# Reading a minibinder's interface with YbeY

The surface this minibinder covers on endoribonuclease YbeY, from Bdellovibrionales, includes an exposed strand edge, a cluster of histidines, and surrounding helices and loops rich in charged side chains. The 92-residue binder pairs one of its strands with that edge.

Target sequence: MEVLIVNESKHAAPRKFIQTWMQLVVTELKRKKVLKAEQARRELTLVFLDKKPAQKINMEFRGKNYATDVLSFDSMDPGSLGELVLCPEVLKRQSKEHGLTYQQELGYMLLHGVLHLLGYDHETSEAEALEMFGIQDAAFEVLLKKVSAK

Starting binder: MTEEEKKEYEEMVKDLEEAIKEAEETGELIEVKIYPITHGKDLKGKERKHGHASIRFLSAEKLKKILKYLKELYEKGFDENGNELYVTVNKR

The predicted pose of the binder on its target:
């Protein structure tokens, strides 16, 4: 999976971590047969925004009073998996709340966002939400061990 | 539940019903903005809230599943776990 990073935030994007983490995500999701080989060849776009630009996009959604962790955009282009929009300021705050490092929180959100772009969701039923979170949490546990072992 | 929350819910239901009809009549996907807010758990079993906004292109079949789930959440009062769902189907 080719990862294109568009950093329009004031914060540096951890490009080496992102590349390593996304390789691990692709390998694990292929092993679990969640990610197909043709999807693994698609491009993923990551956009990093500061808080104000991210809030402007959120204002177009009902429920805009909640801070969103990640925004995902489906693509009709067969060469693209889609786009994830992330906010470093939100990730830093949430990492402290969750007892994770910044990179671990970013890794969690990348994994969650990829599952969304693969068609998993938590808007159609409780059963489908449990399936998504089950896959996500099992994968995250494996990937944390692989990253932490180094 | 406030009068404003009830009005917003009724608008979402109406918008989804119209989108479903359009998708069935045209055979085309409908662009929607979806914002589910779901309580889950982290690796330590602690509550973790997932609020993820997305723009999707959806079939009539998927829109029907979303509408059904929206009605279920409303009847539970956005349930005891605080799960919520917001949908915007703009324009005609």
């Amino acid at each position: 999976m080719e990862v294109l990073i568009v950093n329009e935030s004031k914060h540096a994007a951890p490009r080496k971590f992102i590349q390593t983490w996304m390789q691990l995500v692709v390998t694990e999701l292929k092993r679990k047969k969640v990610l197909k080989a043709e999807q693994a060849r698609r491009e993923l776009t990551l956009v990093f925004l500061d808080k104000k630009p991210a809030q402007k996009i959120n204002m177009e959604f009902r429920g805009k009073n909640y801070a969103t962790d990640v925004l995902s955009f489906d693509s009709m282009d067969p060469g693209s998996l889609g786009e994830l929009v992330l906010c470093p300021e939100v990730l830093k705050r949430q990492s402290k709340e969750h007892g994770l490092t910044y990179q671990q929180e970013l890794g969690y959100m990348l994994l969650h966002g990829v599952l969304h772009l693969l068609g998993y969701d938590h808007e159609t039923s409780e059963a489908e939400a449990l399936e998504m979170f089950g896959i996500q949490d099992a994968a995250f546990e494996v990937l944390l061990k692989k990253v932490s072992a180094k | 539940m406030t009068e404003e929350e009830k009005k917003e819910y009724e608008e979402m239901v109406k918008d989804l019903e119209e989108a479903i009809k359009e998708a069935e009549e045209t055979g085309e996907l409908i662009e929607v903005k979806i914002y589910p807010i779901t309580h889950g758990k982290d690796l330590k079993g602690k509550e973790r809230k997932h609020g993820h906004a997305s723009i999707r292109f959806l079939s009539a079949e998927k829109l029907k599943k979303i509408l059904k789930y929206l009605k279920e959440l409303y009847e539970k009062g956005f349930d005891e776990n605080g799960n919520e769902l917001y949908v915007t189907v703009n324009k005609r």

All structures and effects on binding here are a computational model's estimates, not measurements. Each mutant is made from the best design so far, called the baseline, and compared with it.

## Glycine 51 to asparagine

Is this mutant predicted to hold onto the target as well as the starting design?

Result: Yes, and even better. The binder's Gly51 offers only backbone hydrogen bonds, to target Thr68 and Asp69. Asparagine still bonds with Asp69 and adds packing against Tyr66 and Thr68, which may outweigh the loss of binder His50's hydrogen bond to target Tyr108. This mutant becomes the baseline.

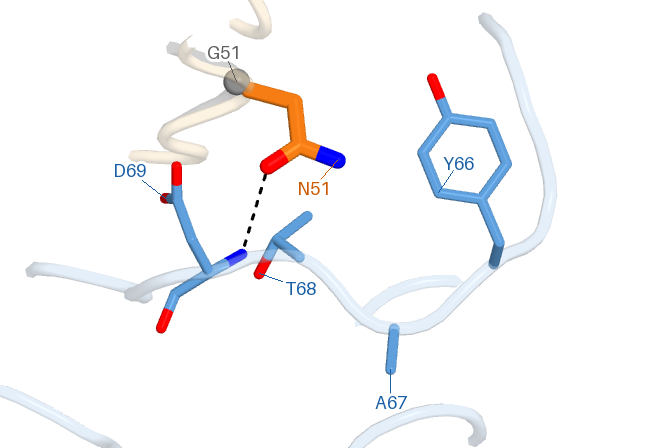
Glycine 51 to asparagine, with the old residue gray, the new one orange, and target Tyr66, Ala67, Thr68 and Asp69 blue. Here and below, any dashes link polar atoms that lie close in one sampled model; the text counts only contacts that most of the models share.

## Arginine 48 to glutamate

Up, down or flat: where does predicted binding go?

Result: Far down, so arginine stays. The binder's Arg48 forms a salt bridge with target Glu105, hydrogen-bonds to His98 and rests against Tyr108. The mutant cannot be placed reliably, but repulsion between glutamate and Glu105 is a plausible cause.

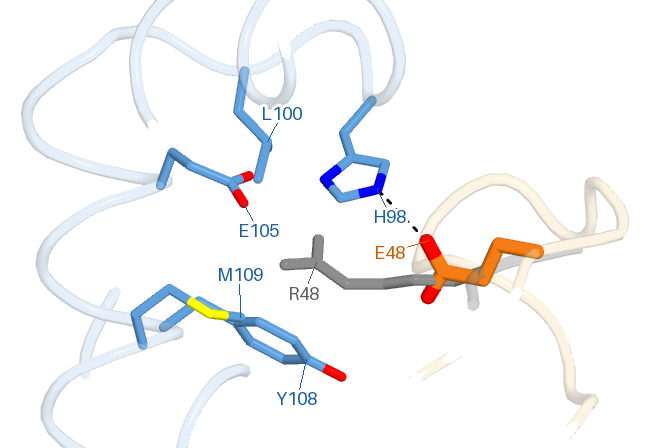
Arginine 48 to glutamate, with target His98, Glu105 and Tyr108.

## Isoleucine 34 to leucine

Would you expect this mutation to enhance affinity, reduce it or be neutral?

Result: Neutral in the prediction, and the baseline stands. Both isomers lie against target Glu123 from the binder's first strand, suggesting that this contact is indifferent to their branching.

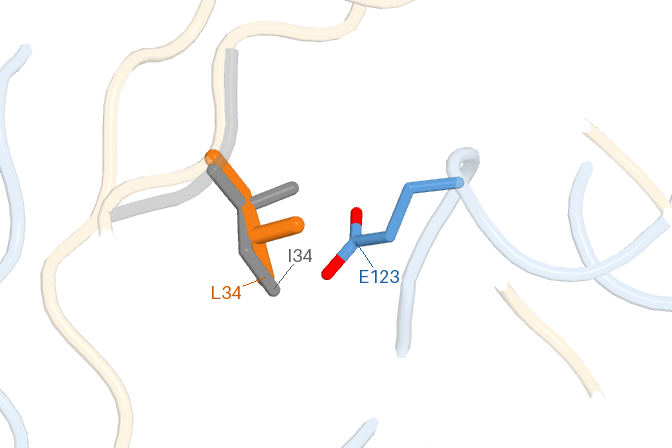
Isoleucine 34 to leucine, beside target Glu123.

## Methionine 12 to tyrosine and serine 54 to tyrosine

Should this mutant bind worse than the baseline?

Result: Yes, it is predicted to bind far worse. Binder residue 12 touches target Arg62 either way. Tyr54 keeps serine's contact with target Ser72 and adds hydrogen bonds to His112, His116 and His122. However, binder Asp15 loses its salt bridge to Arg62, and Asn51 loses some contact with target Thr68 and Asp69. Fitting the rings may disturb the interface, though neither mutation can be blamed alone.

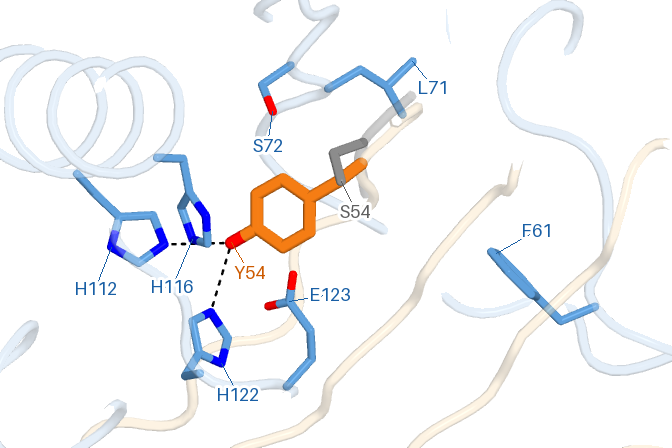
Serine 54 to tyrosine, with target Ser72, His112, His116 and His122.

## Leucine 43 to proline and isoleucine 66 to leucine

Does the modelled binder hold on as well as before?

Result: No, it is predicted to hold less well. In a binder loop, Leu43 touches target Asp137 and Glu141, whereas proline touches Tyr108, Asp137 and Phe140. Binder residue 66 stays against target Glu123, but Arg56 loses its salt bridge to target Asp74. Proline's rigidity may reshape the loop, although its effect is not isolated.

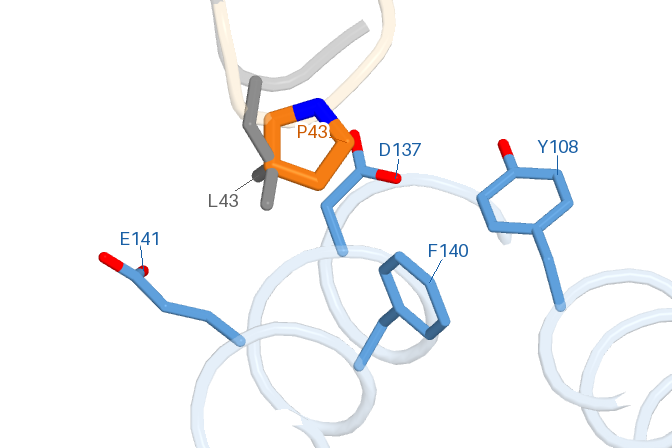
Leucine 43 to proline, with target Tyr108, Asp137, Phe140 and Glu141.

## Proline 36 to phenylalanine

Does computed binding rise, fall or stay flat?

Result: It falls. The binder's Pro36, in the first strand, sits against target His122 and Glu123, and phenylalanine also reaches His116. Meanwhile binder Glu11, Met12 and Asp15 let go of target Arg62, and Glu8 takes it up. The larger ring may shift how the binder sits.

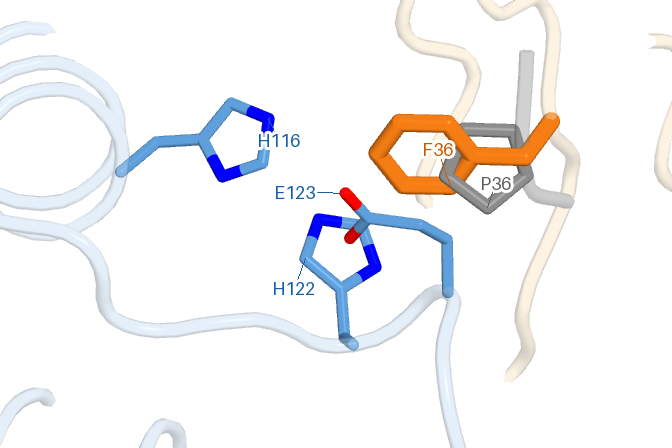
Proline 36 to phenylalanine, with target His116, His122 and Glu123.

## Proline 36 to tyrosine and phenylalanine 57 to leucine

Is this pair affinity-enhancing, affinity-reducing or affinity-neutral?

Result: Affinity-reducing, as modelled. Binder Tyr36 adds hydrogen bonds to target His116 and His122, and Leu57 keeps phenylalanine's packing with target Asp74 and Met76. Binder His52, however, no longer nestles against target Ser72 and His112. Both aromatic replacements suggest that position 36 suits a compact residue, though leucine may contribute here.

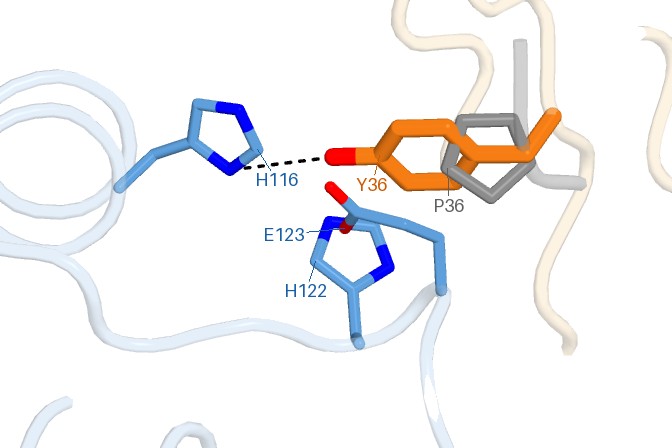
Proline 36 to tyrosine, with target His116, His122 and Glu123.

## Isoleucine 55 to methionine and tyrosine 86 to isoleucine

If you were choosing designs to keep, would you expect weaker binding from this one?

Result: Yes, the prediction is worse than the baseline. Binder Met55 preserves the backbone pairing with target Ser72 and Asp74 and the contact with Phe73. Binder residue 86 keeps target Arg62 but trades Gly63 for Tyr66. Binder His52 loses its hydrogen bond to target His112, a possible cost that cannot be assigned to either mutation.

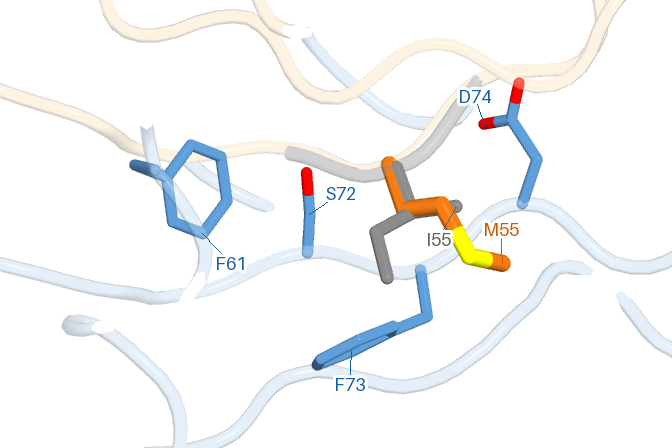
Isoleucine 55 to methionine, with target Phe61, Ser72, Phe73 and Asp74.

## Tyrosine 35 to phenylalanine and valine 87 to isoleucine

Does this mutant keep the baseline's hold on the target?

Result: No, its predicted hold is weaker. The binder's Tyr35 lies along target Gly63, Lys64, Tyr66 and Thr68, of which phenylalanine retains only Tyr66. Binder Val87 makes a backbone hydrogen bond to target Arg62, which isoleucine merely grazes. Binder His52 also loses its bond to target His112, and any of these losses could matter.

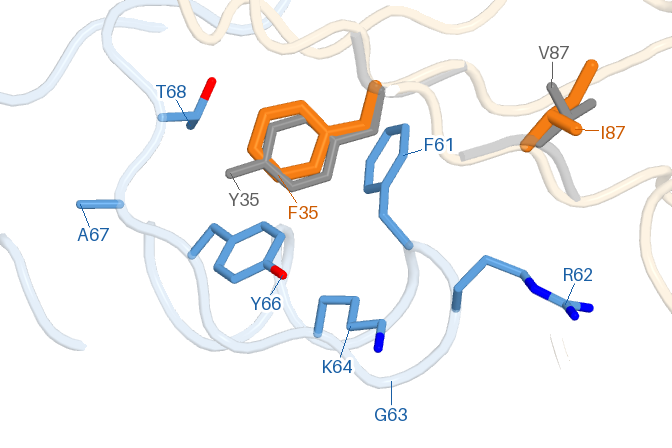
Tyrosine 35 to phenylalanine and valine 87 to isoleucine, with target Phe61 through Thr68.

## Tyrosine 86 to histidine

Up, down or flat: what happens to binding?

Result: Down, in the prediction. On the binder's fourth strand, both rings touch target Arg62 and Gly63, so the contacts do not explain the drop.

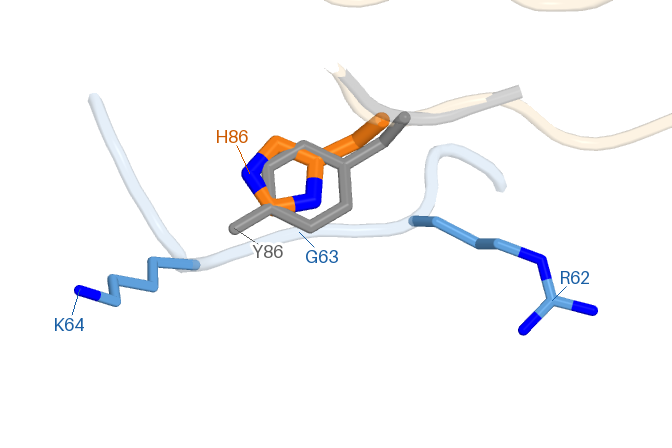
Tyrosine 86 to histidine, with target Arg62, Gly63 and Lys64.

## Lysine 62 to phenylalanine and tyrosine 69 to threonine

How would you categorise this pair: enhancing, reducing or neutral?

Result: It sharply reduces predicted affinity. On the binder's second helix, Lys62 forms a salt bridge with target Asp121, while Tyr69 covers target Glu123, Thr124 and Ser125. The mutant's placement is too uncertain to read, but removing both the charge and the broad ring plausibly loosens this helix from the target loop.

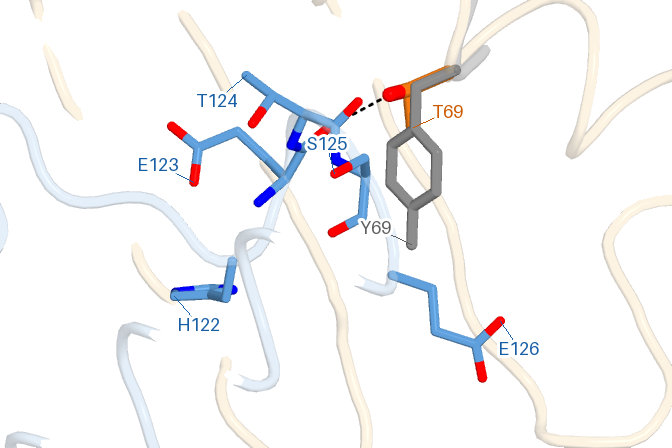
Tyrosine 69 to threonine, with target His122 through Glu126.

## Glycine 40 to arginine and histidine 52 to aspartate

Should we expect this mutant to bind worse than the baseline?

Result: No, it is predicted to bind better. Binder Gly40 has no stable partner, whereas arginine forms a salt bridge with target Asp137, hydrogen-bonds to Tyr108 and leans on Phe133. Binder His52 hydrogen-bonds to target Ser72 and His112; aspartate bonds to His112, His116 and His122.

A compact carboxylate can accept hydrogen bonds from several directions, which may suit these histidines despite the like charge of target Asp69 nearby. The binder's first helix loses contacts with target Arg62. Either mutation could drive the gain, and both enter the baseline.

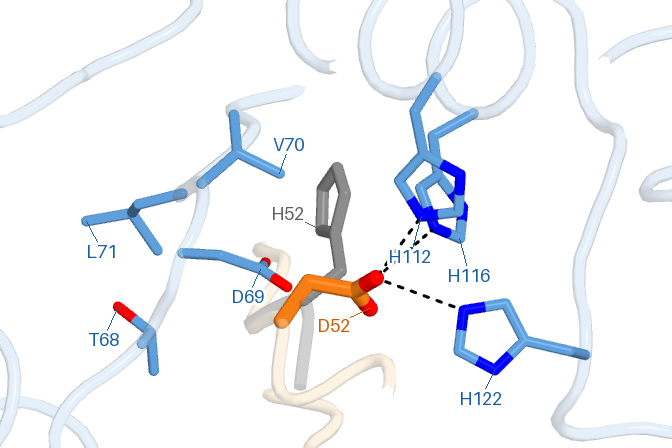
Histidine 52 to aspartate, with target Asp69, Val70, His112, His116 and His122.

## Isoleucine 34 to leucine, revisited

On this baseline, does the leucine mutant hold on as well?

Result: Yes, about as well, by prediction. Either binder side chain again meets target Glu123, and isoleucine stays.

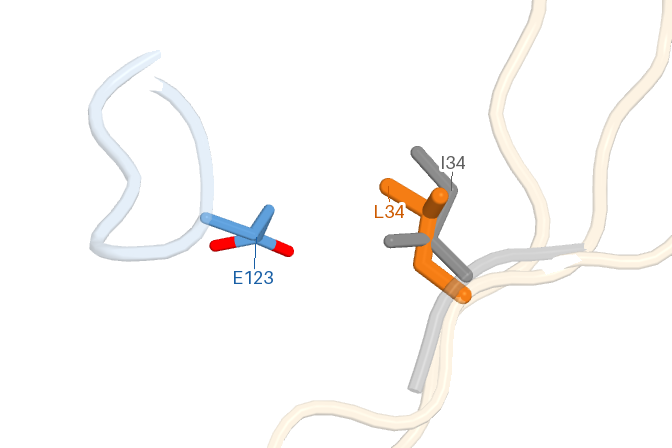
Isoleucine 34 to leucine, next to target Glu123.

## Tyrosine 35 to phenylalanine and isoleucine 55 to valine

Is predicted binding up, down or flat?

Result: Up, and both mutations join the baseline. Binder residue 35 loses a hydrogen bond to the backbone of target Asn58 but stays against Phe61 and Arg62. Binder Val55, like isoleucine, touches target Phe61 and Phe73 and pairs with Ser72 and Asp74. These contacts leave the gain unexplained. Phe35 also appears in an earlier losing pair, so its value may depend on context.

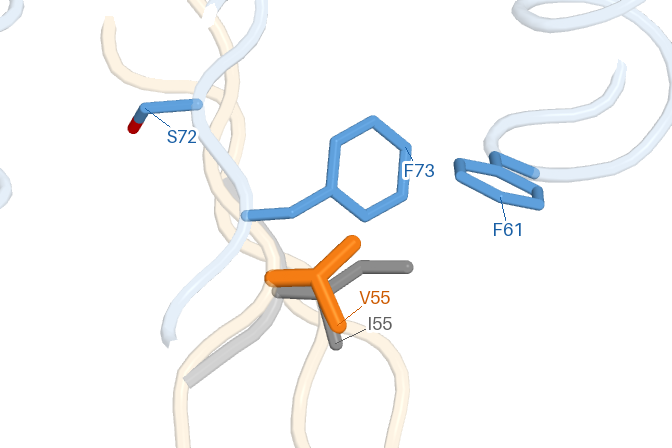
Isoleucine 55 to valine, with target Phe61, Ser72 and Phe73.

## Lysine 46 to glutamine

Which label fits: affinity-enhancing, affinity-reducing or affinity-neutral?

Result: Affinity-neutral, as computed, so lysine remains. Both binder residues only brush target His98, so the charge probably contributes little here.

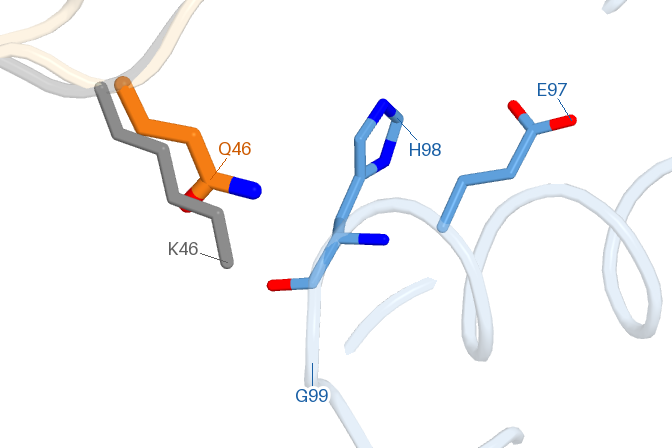
Lysine 46 to glutamine, with target Glu97, His98 and Gly99.

## Histidine 50 to tyrosine

Is this mutant likely to bind worse than the baseline?

Result: Yes, it is predicted to be worse. Both binder rings sit against target Tyr108, His112 and Phe133, and tyrosine adds hydrogen bonds to Tyr108 and Gln136. But binder Arg40 loses its hydrogen bond to Tyr108, and Leu43 its backbone bond to target Asp137. The new bonds may displace more useful ones.

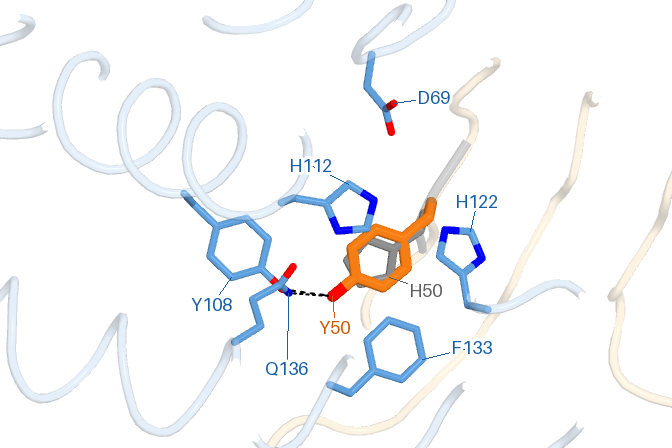
Histidine 50 to tyrosine, with target Tyr108, His112, Phe133 and Gln136.

## Phenylalanine 35 to leucine and asparagine 51 to isoleucine

Does the binder still hold on as well after these mutations?

Result: Yes, its expected hold is about the same, and the baseline stands. Binder Leu35 keeps target Phe61 and exchanges Arg62 for Lys64 and Tyr66. Binder Ile51 preserves the backbone bonds to target Asp69 and adds contact with Tyr66 and Thr68. Asparagine's amide may therefore be dispensable, although the mutations could offset each other.

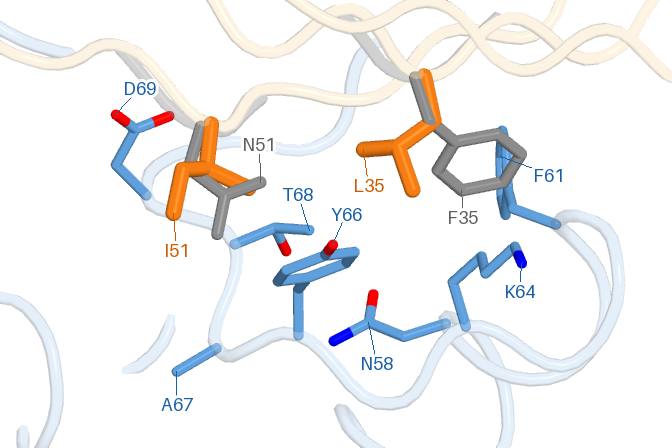
Phenylalanine 35 to leucine and asparagine 51 to isoleucine, with target Phe61, Lys64, Tyr66, Thr68 and Asp69.

## Aspartate 52 to phenylalanine

Does modelled binding go up, go down or stay flat?

Result: Down. Binder Phe52 spreads across target Val70, Ser72, His112, Gly113 and His116, but gives up aspartate's hydrogen bonds to the histidines. This single mutation suggests that those polar bonds are worth more than the extra packing.

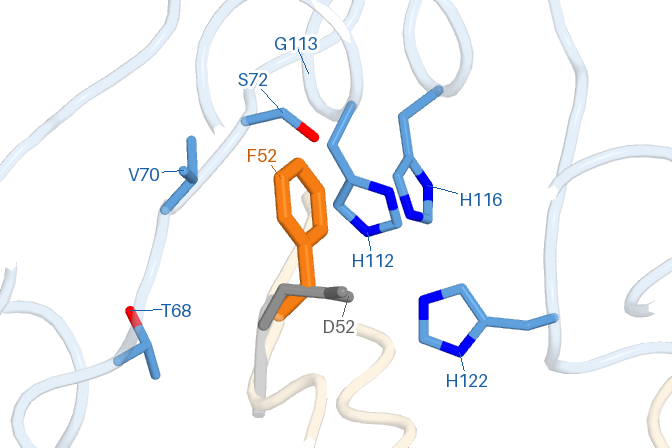
Aspartate 52 to phenylalanine, with target Val70, Ser72, His112, His116 and His122.

## What YbeY wants from a binder

The best design carries glycine 51 to asparagine, glycine 40 to arginine, histidine 52 to aspartate, tyrosine 35 to phenylalanine and isoleucine 55 to valine. It is predicted to bind far better than the start, with a confidently modelled interface.

Final binder: MTEEEKKEYEEMVKDLEEAIKEAEETGELIEVKIFPITHRKDLKGKERKHNDASVRFLSAEKLKKILKYLKELYEKGFDENGNELYVTVNKR

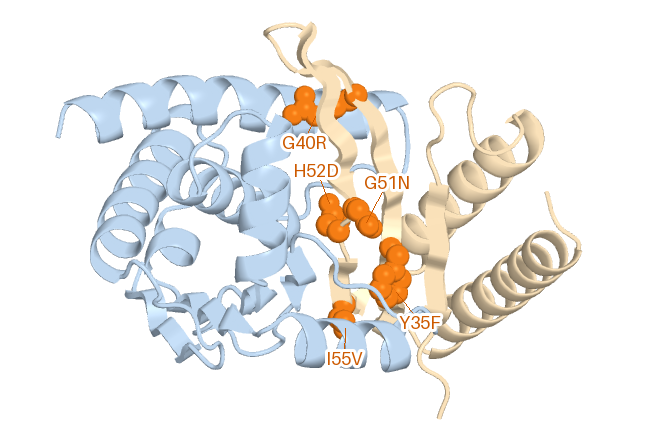
The final complex, with the target pale blue, the binder pale orange and the mutated side chains as orange spheres.

The predictions favor a binder strand paired with target Val70, Ser72 and Asp74, with a compact hydrophobic residue such as Val55 against target Phe61 and Phe73. They favor a small hydrogen-bond acceptor, Asp52, facing the target's histidines. Binder position 51 does better with asparagine than glycine, and seems to tolerate isoleucine.

Around this core, the favored design matches positive side chains to target acids: Arg48 to Glu105, Arg40 to Asp137, Lys62 to Asp121, and Arg56 to Asp74 and Glu123. Of these, only Arg48 is tested alone. Binder rings cover the flanks, with Phe35 on target Phe61, Tyr86 on Arg62, and Tyr69 on the loop around Thr124.

The predictions argue against reversing the binder's charge at 48, placing aromatic rings at 36 or phenylalanine at 52, enlarging His50 to tyrosine, or replacing Tyr86 with histidine. Paired mutations also cast doubt on tyrosine at 54, proline at 43, and giving up Lys62 and Tyr69. Near the target's histidines, added bulk repeatedly makes new contacts while predicted binding falls.